The target was the EKC/KEOPS complex subunit BUD32 from leotiomyceta.

Target sequence: MAEPPIARPLTPPSPPPTSLPLHTPPPPFTSSSLTPITQGAEALVYKTTFLSPQTPVVLKYRPPKPYRHPTLDARLTKQRLLAEARSLARVKRGGVNVPGVLGLDWEKGWIVLEFVGGGTVRGVLDAWASRKTSTTYTGTEEGKEEEEKDMLELMRRVGREIGKLHALGVCHGDLTTSNIMLRSPVVSTSTSSDAAAAAATDKDEDDKLAQSLQGDVFLIDFGLTSASIADEDKAVDLYVLERAFSATHPAAEPLFHEVLRAYGETGKGARGVLKRLEEVRLRGRKRSMLG

Starting minibinder sequence: MLKFEDLTEEQKEYAKQFKDSVESSSPQLIEMLKLLIEQSPISDFVYEFYKQAYNEYSEKYEVSEEMKKAFEELKELYKKN

This is the structural model for those sequences.
Amino acid sequence: MAEPPIARPLTPPSPPPTSLPLHTPPPPFTSSSLTPITQGAEALVYKTTFLSPQTPVVLKYRPPKPYRHPTLDARLTKQRLLAEARSLARVKRGGVNVPGVLGLDWEKGWIVLEFVGGGTVRGVLDAWASRKTSTTYTGTEEGKEEEEKDMLELMRRVGREIGKLHALGVCHGDLTTSNIMLRSPVVSTSTSSDAAAAAATDKDEDDKLAQSLQGDVFLIDFGLTSASIADEDKAVDLYVLERAFSATHPAAEPLFHEVLRAYGETGKGARGVLKRLEEVRLRGRKRSMLG
Amino acid sequence: MLKFEDLTEEQKEYAKQFKDSVESSSPQLIEMLKLLIEQSPISDFVYEFYKQAYNEYSEKYEVSEEMKKAFEELKELYKKN
């Protein structure tokens, strides 16, 4: 029997309750050029530039941890940054949409990644859930049917991307809807957007929504990634994602079922993972009932 | 190709760190070149920066055979694309 999933967190661990001061990343980065994106317990994430002043990038910085012995801290930082960088490069070469690695310095504790513009699947699901329950949505019935079709097709793209990842023997380790991006190919370059907004009609809003749901699905934040051929580890990835869908809205369950359908279509290995997912679900339900 | 004086202060600082990496045949730079090879092509601007900086410094310093091989492989990949 594979290692029981109870020994691994089924949700991301909470950040430690810390009042430790945040560290400014070391040179070449300066605080004036950094826009914070997230502040995690282990890593600080910024939008900035690197080697091209016109091209945004993501800087992930893992500052020294004063509560660890410095030699251990340096080894862990190197291990984590190398694992993230090598996994990203490997899966990108394998055809999975992930940010490319543009810079790496494990001694200074940073990695630079391509910036993936657009929105998270979490944001897409939240907006969808809001429209589903809102009395302010004015789209046509034909447009509502097209939105549902487009949402299901997006879910299929999500499922296929995860299936490709797992087929390469890589587990994400934190596969939430916030770590899946939809990079819209029709990013509005609306430097003069006010006139277009004033002319919008119900059909125009449906067309804008349909365009916003098109584009490539990207997987981001491989900071907890692992190389694994074990169905258990892959199933835990899917279970984390299932919990994230459920947390958005009860009606999101059919959308997640479409993710799993497309995932299973990526091959026989994926169907084996789906079978293991049933065992992972049972252990998760037992833990919830006991707690 | 960017001239040094046209670089941002951040780019100038990285170029100085890059010089030290070439001088020492740094394992970190070798790893980064291998990552660029595996992902290739990823960014013409990033490649051109590494190419210009490597060419400037590799004649001044004795670099390891591993670093030379990595850069030559990267160059061939970008030449094809």

All structures and changes in binding were computed, and none was confirmed by measurement.

## Candidate 1: p.Tyr61Asn

The starting design was the first template, meaning the best design so far. Its loop residue Tyr61, here swapped for asparagine, had no stable contact with the target.

The mutant was classified as strongly affinity-reducing in the prediction. Asn61 made no stable contact either, but the binder shifted, losing hydrogen bonds to target Pro27 and Asp105 while gaining a salt bridge to Arg93. The tyrosine may have supported the binder's own fold.

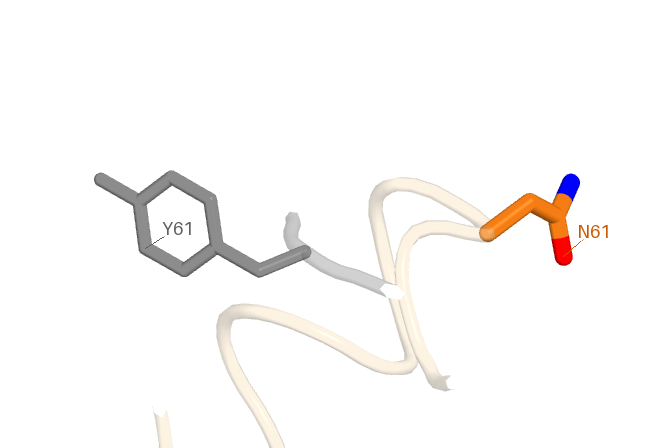
The p.Tyr61Asn site, with the old binder overlaid on the new pose, the old side chain gray and the new one orange; target residues, blue in close-ups, are too distant to appear. Here and below, any dashes link polar atoms that lie close in one sampled model; only those that persist from model to model count as bonds in the text.

## Candidate 2: p.Tyr14Gly, p.Leu36Tyr, p.Phe45Val

In the binder's first helix, Tyr14 lay against target Pro28, Phe50, Leu51 and Trp110. Leu36, in the second, grazed target Val101, and Phe45, in the third, covered target Leu51 and Ser52.

Following these swaps, the complex showed impaired predicted binding. Gly14 only brushed target Pro28, and Val45 kept just Leu51. Tyr36 gained packing and a backbone hydrogen bond at target Leu102, which probably could not offset the loss of two aromatic rings elsewhere.

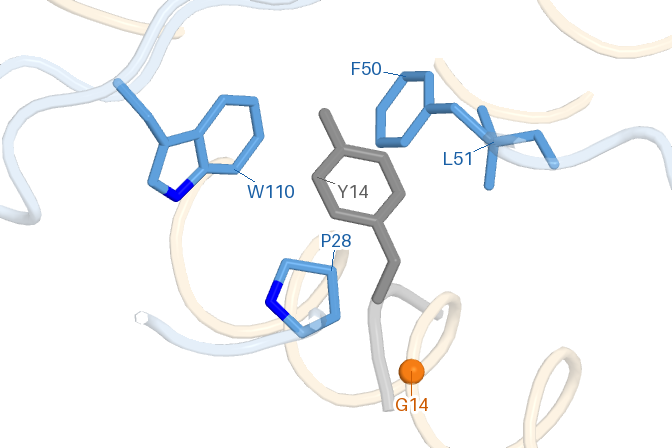
The p.Tyr14Gly swap with target Pro28, Phe50, Leu51 and Trp110.

## Candidate 3: p.Phe45Ile

This time binder Phe45, the ring over target Leu51 and Ser52, was replaced on its own.

The swap rendered the binder far less potent at binding in the model. Ile45 still reached target Leu51, but the binder moved and its Glu13 and Tyr14 came off target Pro28. Hydrophobicity alone was apparently insufficient, as a shorter, branched side chain could not stand in for the flat ring.

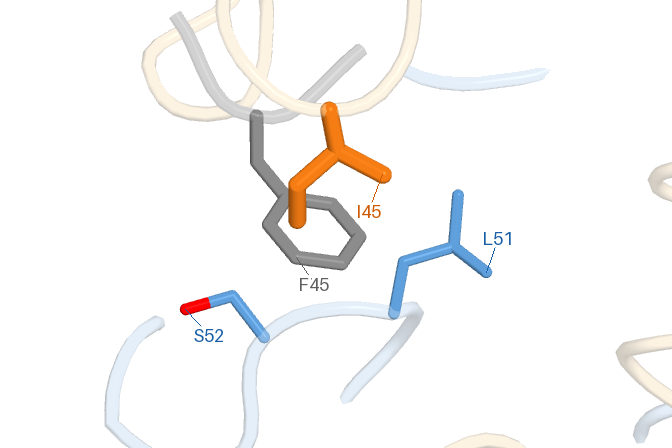
The p.Phe45Ile swap with target Leu51 and Ser52, the old binder overlaid on the new pose.

## Candidate 4: p.Glu23Val

Glu23, in the binder's first helix, had no lasting target contact. Valine replaced its charge with a small hydrophobic group.

When p.Glu23Val was introduced into the template, predicted binding improved. Val23 also stayed off the target, but the binder settled differently. Its Phe18 met target Pro28, its Tyr14 hydrogen-bonded to the backbone of target Thr49, and its Gln11 moved from target Leu51 to Pro53. The benefit was presumably indirect. This candidate became the template.

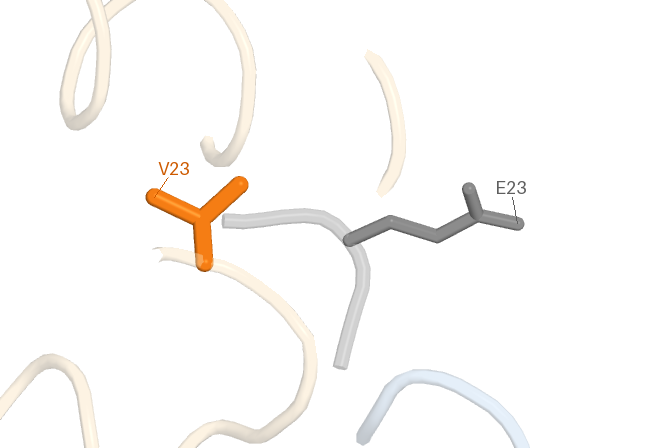
The p.Glu23Val site, the old binder overlaid on the new pose, with no target residue near enough to draw.

## Candidate 5: p.Val22Ile

The neighbouring binder residue, Val22, also lacked a stable target contact. Isoleucine lengthened it by one carbon.

Engineered into the template, the swap roughly preserved predicted binding and was not retained. Ile22 reached target Phe50, but binder Tyr14 lost its bond to target Thr49, and binder Ile42 left target Gly100 and Leu102. The gain and losses may have cancelled.

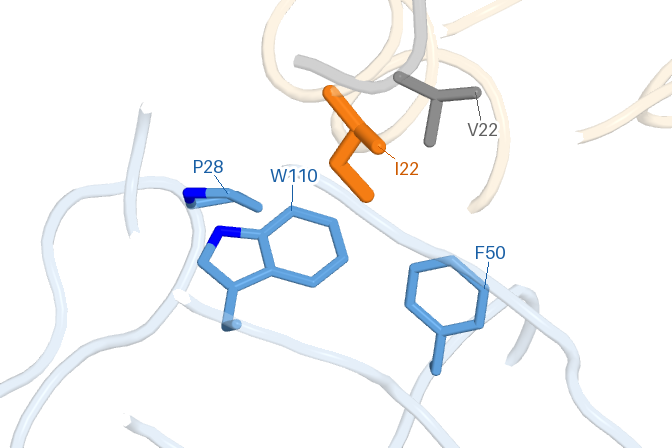
The p.Val22Ile swap with target Pro28, Phe50 and Trp110.

## Candidate 6: p.Ile30Lys

This swap put a positive charge in the binder's second helix, where Ile30 had no persistent contact with the target.

The computed classification was about affinity-neutral, and the template stood. Lys30 found no target partner either, which probably explained the tolerance. Binder Ile42 lost its packing against target Gly100, Leu102 and Glu114, suggesting that those contacts mattered little.

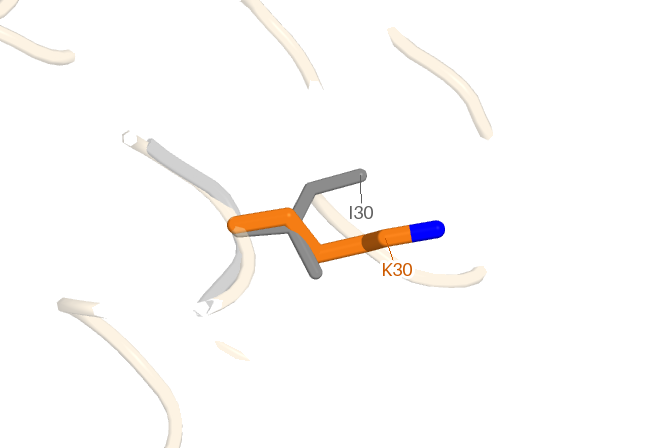
The p.Ile30Lys site, with no target residue close enough to show.

## Candidate 7: p.Met32Val, p.Ile42Arg, p.Phe49Tyr

Met32, in the binder's second helix, lay along the target strand Leu102–Gly103–Leu104. Loop residue Ile42 touched target Gly100, Leu102 and Glu114, and third-helix Phe49 rested on target Leu51.

Following the swaps, modelled binding was impaired. Val32 only skimmed target Leu104, while Tyr49 kept Leu51. Arg42 formed a salt bridge with target Glu114 but approached the positive Lys92. Lost strand packing and charge repulsion were both plausible causes, though neither was isolated.

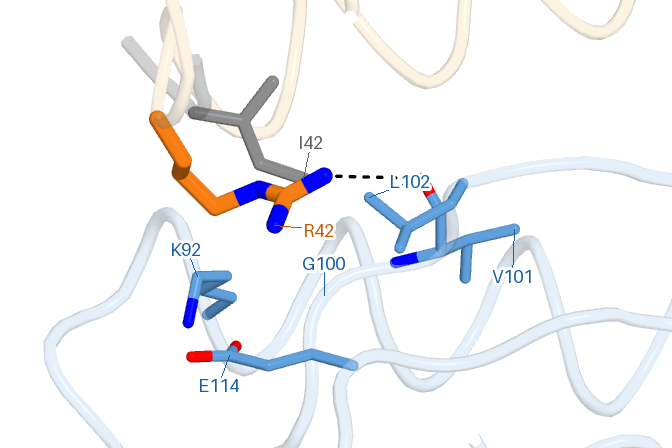
The p.Ile42Arg swap with target Lys92, Gly100, Val101, Leu102 and Glu114.

## Candidate 8: p.Gln17Met, p.Ser21Glu, p.Gln39Ala

In the binder's first helix, Gln17 grazed target Pro28, and Ser21 lightly touched target Pro28, Asp105, Lys108 and Trp110. Second-helix Gln39 nestled among target Ala89, Lys92, Gly100 and Val101, hydrogen-bonding to the Val101 backbone.

Together, the swaps made the binder far less potent in predicted binding. Met17 and Glu21 both pressed against target Pro28, and Glu21 paired with target Lys108 but sat near the negative Asp105. Ala39 retained only target Ala89. Losing the glutamine's anchoring bond and bringing two acids together probably outweighed the gains.

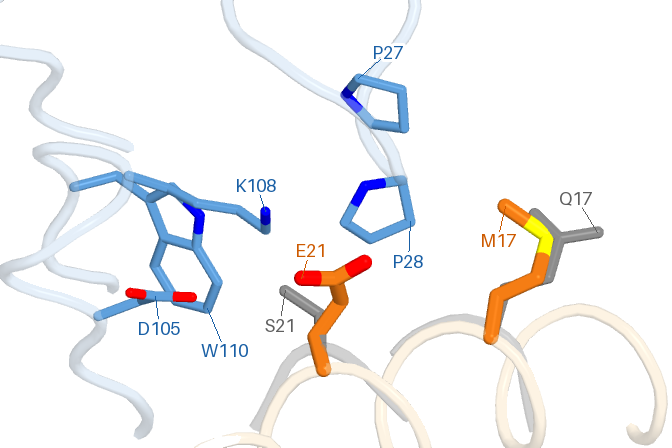
The p.Ser21Glu and p.Gln17Met swaps with target Pro27, Pro28, Asp105, Lys108 and Trp110.

## Candidate 9: p.Phe18Gln, p.Val22Ile, p.Phe45Tyr

Phe18, in the binder's first helix, contacted target Pro28, Phe29, Phe50 and Leu51. Binder Val22 had no regular partner, and binder Phe45 covered target Leu51 and Ser52.

When all three swaps entered the template, computed binding improved. Gln18 stayed against target Pro28 and Phe50 and hydrogen-bonded to the backbone of Thr49 and Leu51. Ile22 reached target Phe50, and Tyr45 spanned target Leu51 and Thr55.

An amide can both donate and accept hydrogen bonds, which likely suited this stretch of backbone, while tyrosine preserved the ring at position 45. Since p.Val22Ile alone had been neutral, the gain probably needed at least one of the other swaps. All three were carried forward.

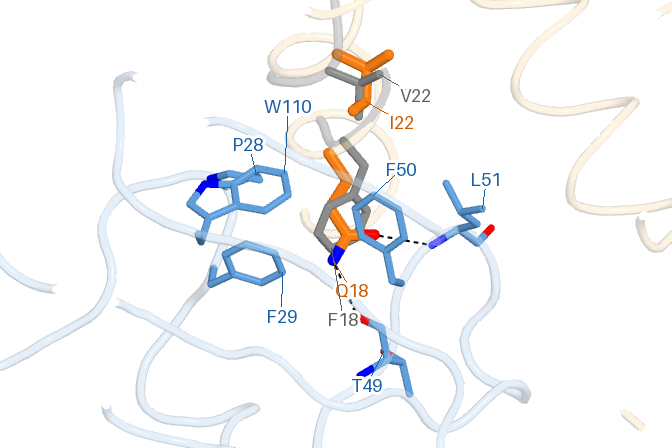
The p.Phe18Gln and p.Val22Ile swaps with target Pro28, Phe29, Thr49, Phe50, Leu51 and Trp110.

## Candidate 10: p.Ala15Glu

Ala15, a small residue in the binder's first helix, made no consistent target contact.

Built into the template, the glutamate left predicted binding about the same and was not kept. Glu15 merely brushed target Leu51, whose hydrocarbon side chain presumably offered the charge nothing to pair with.

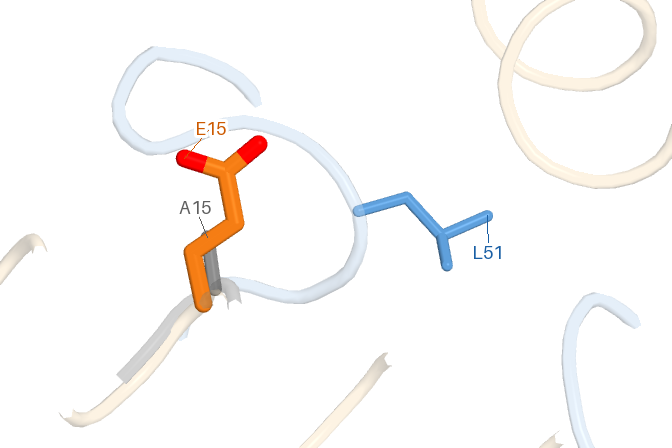
The p.Ala15Glu swap with target Leu51.

## Candidate 11: p.Leu7Phe

Leu7, in the loop before the binder's first helix, leaned on target Pro53.

This mutant was predicted to be essentially affinity-neutral, so the template was unchanged. Phe7 met the same proline, and binder Ala15 gained contact with target Leu51. Either hydrophobic side chain seemed adequate here.

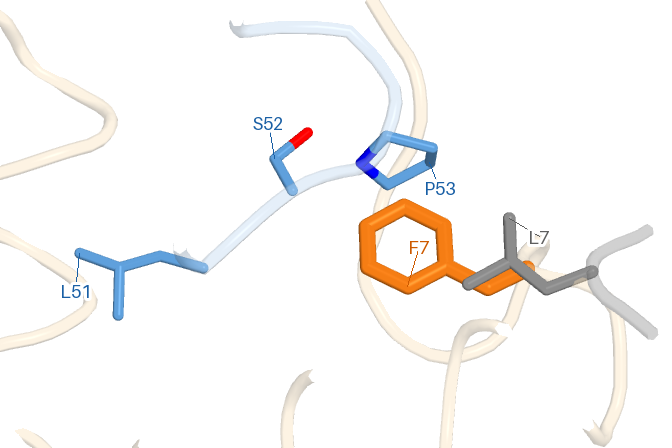
The p.Leu7Phe swap with target Leu51, Ser52 and Pro53.

## Candidate 12: p.Gln17Phe

In this template, binder Gln17 sat against target Pro28. The swap exchanged its flexible polar side chain for a ring.

Following p.Gln17Phe, the complex showed weaker predicted binding. Phe17 touched only the same proline, while hydrogen bonds from binder Tyr14 and Ser21 to target Thr48 and Asp105 disappeared, as did binder Tyr45's contact with target Thr55. The bulky ring may have nudged these residues out of alignment.

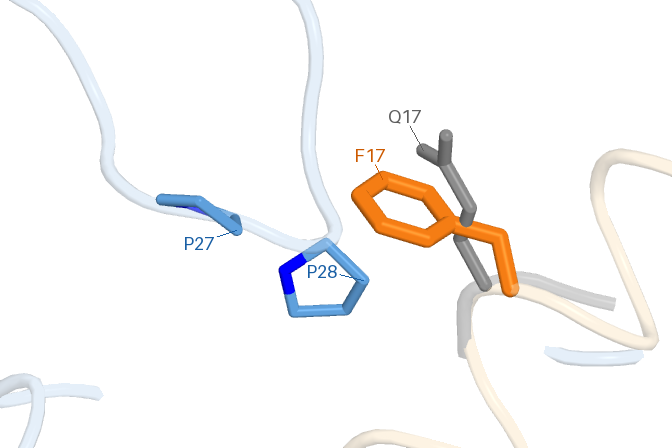
The p.Gln17Phe swap with target Pro27 and Pro28.

## Candidate 13: p.Pro27Ala, p.Ile37Val, p.Phe49Tyr

In the binder's second helix, Pro27 lay against target Trp106, and Ile37 had no stable target contact. Binder Phe49 rested on target Leu51.

The swaps rendered the binder less potent at binding in the prediction. Ala27 and Tyr49 kept the same partners, and Val37 still had none. Binder Ser21 lost its bond to target Asp105, although packing around target Leu102 increased. The contacts did not clearly explain the decline.

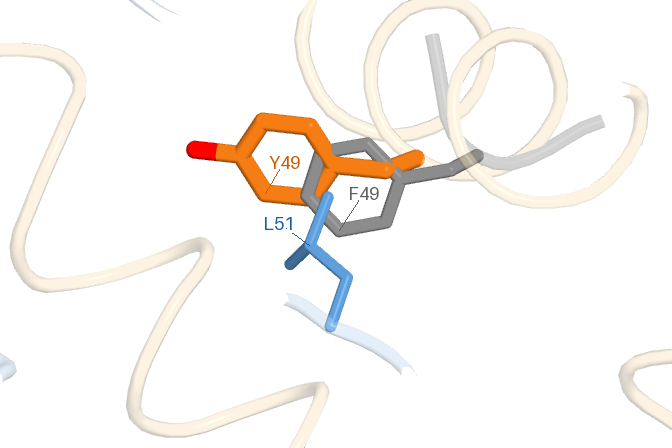
The p.Phe49Tyr swap with target Leu51, the old binder overlaid on the new pose.

## Candidate 14: p.Leu2Asn, p.Gln39Glu, p.Tyr50Asn

Leu2, near the binder's amino terminus, grazed target Gln54. Binder Gln39 and third-helix Tyr50 hydrogen-bonded to the backbone of target Val101 and Leu102, respectively.

With these swaps in the template, predicted binding declined sharply. The binder shifted, Glu39 had no stable contact, and Asn2 and Asn50 only skimmed target Gln54 and Leu51, respectively. Charged glutamate lacks glutamine's hydrogen-bond donor, and asparagine lacks tyrosine's reach, so losing both backbone bonds was a likely cause.

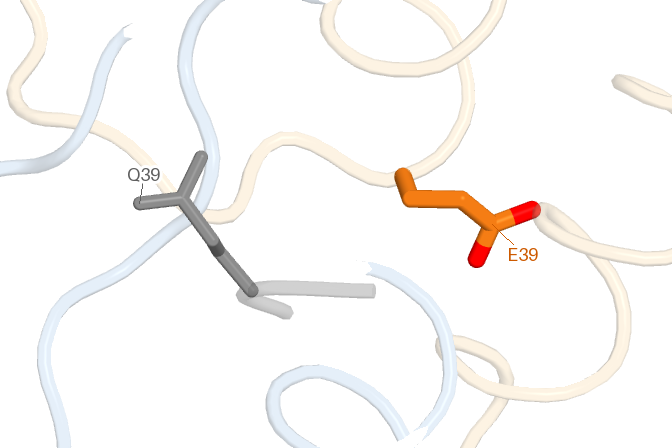
The p.Gln39Glu site, the old binder overlaid on the new pose, with no target residue near enough to draw.

## The resulting design

Candidate 9 was the best overall, with better predicted binding than the start and a confidently modelled interface. It carried p.Phe18Gln, p.Val22Ile, p.Glu23Val and p.Phe45Tyr.

Final sequence: MLKFEDLTEEQKEYAKQQKDSIVSSSPQLIEMLKLLIEQSPISDYVYEFYKQAYNEYSEKYEVSEEMKKAFEELKELYKKN

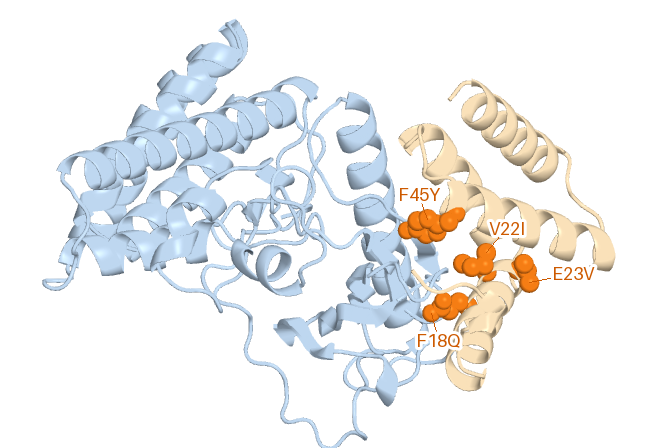
The final complex, with the target pale blue, the binder pale orange and the side chains that differ from the start as orange spheres.

The predictions favored a binder that combined packing with hydrogen bonds to the target's backbone. In the first helix, this meant an aromatic Tyr14 against target Phe29, Thr30 and Ser33, an amide at 18 for the Thr49 and Leu51 backbone, and an aliphatic residue at 22 near Phe50. Valine was preferred to glutamate at 23, despite making no stable contact.

In the second helix, the favored design kept a long hydrophobic Met32 along target Val101–Leu104 and a neutral Gln39 bonded to the Val101 backbone. Binder Gln28 bonded to target Asp105–Glu107, Glu31 paired with target Arg86, and Leu35 and Glu38 lay along the target helix, though none of these four was varied. In the third helix, the predictions favored aromatic rings at 45 and 49 against target Leu51, with Tyr50 reaching the backbone of target Leu102.

Single swaps argued against isoleucine at binder position 45, phenylalanine at 17 and asparagine at 61. Combined swaps argued, less certainly, against shrinking 14, 32 or 50, replacing Gln39, adding a hydroxyl at 49, or placing like charges beside target Lys92 and Asp105.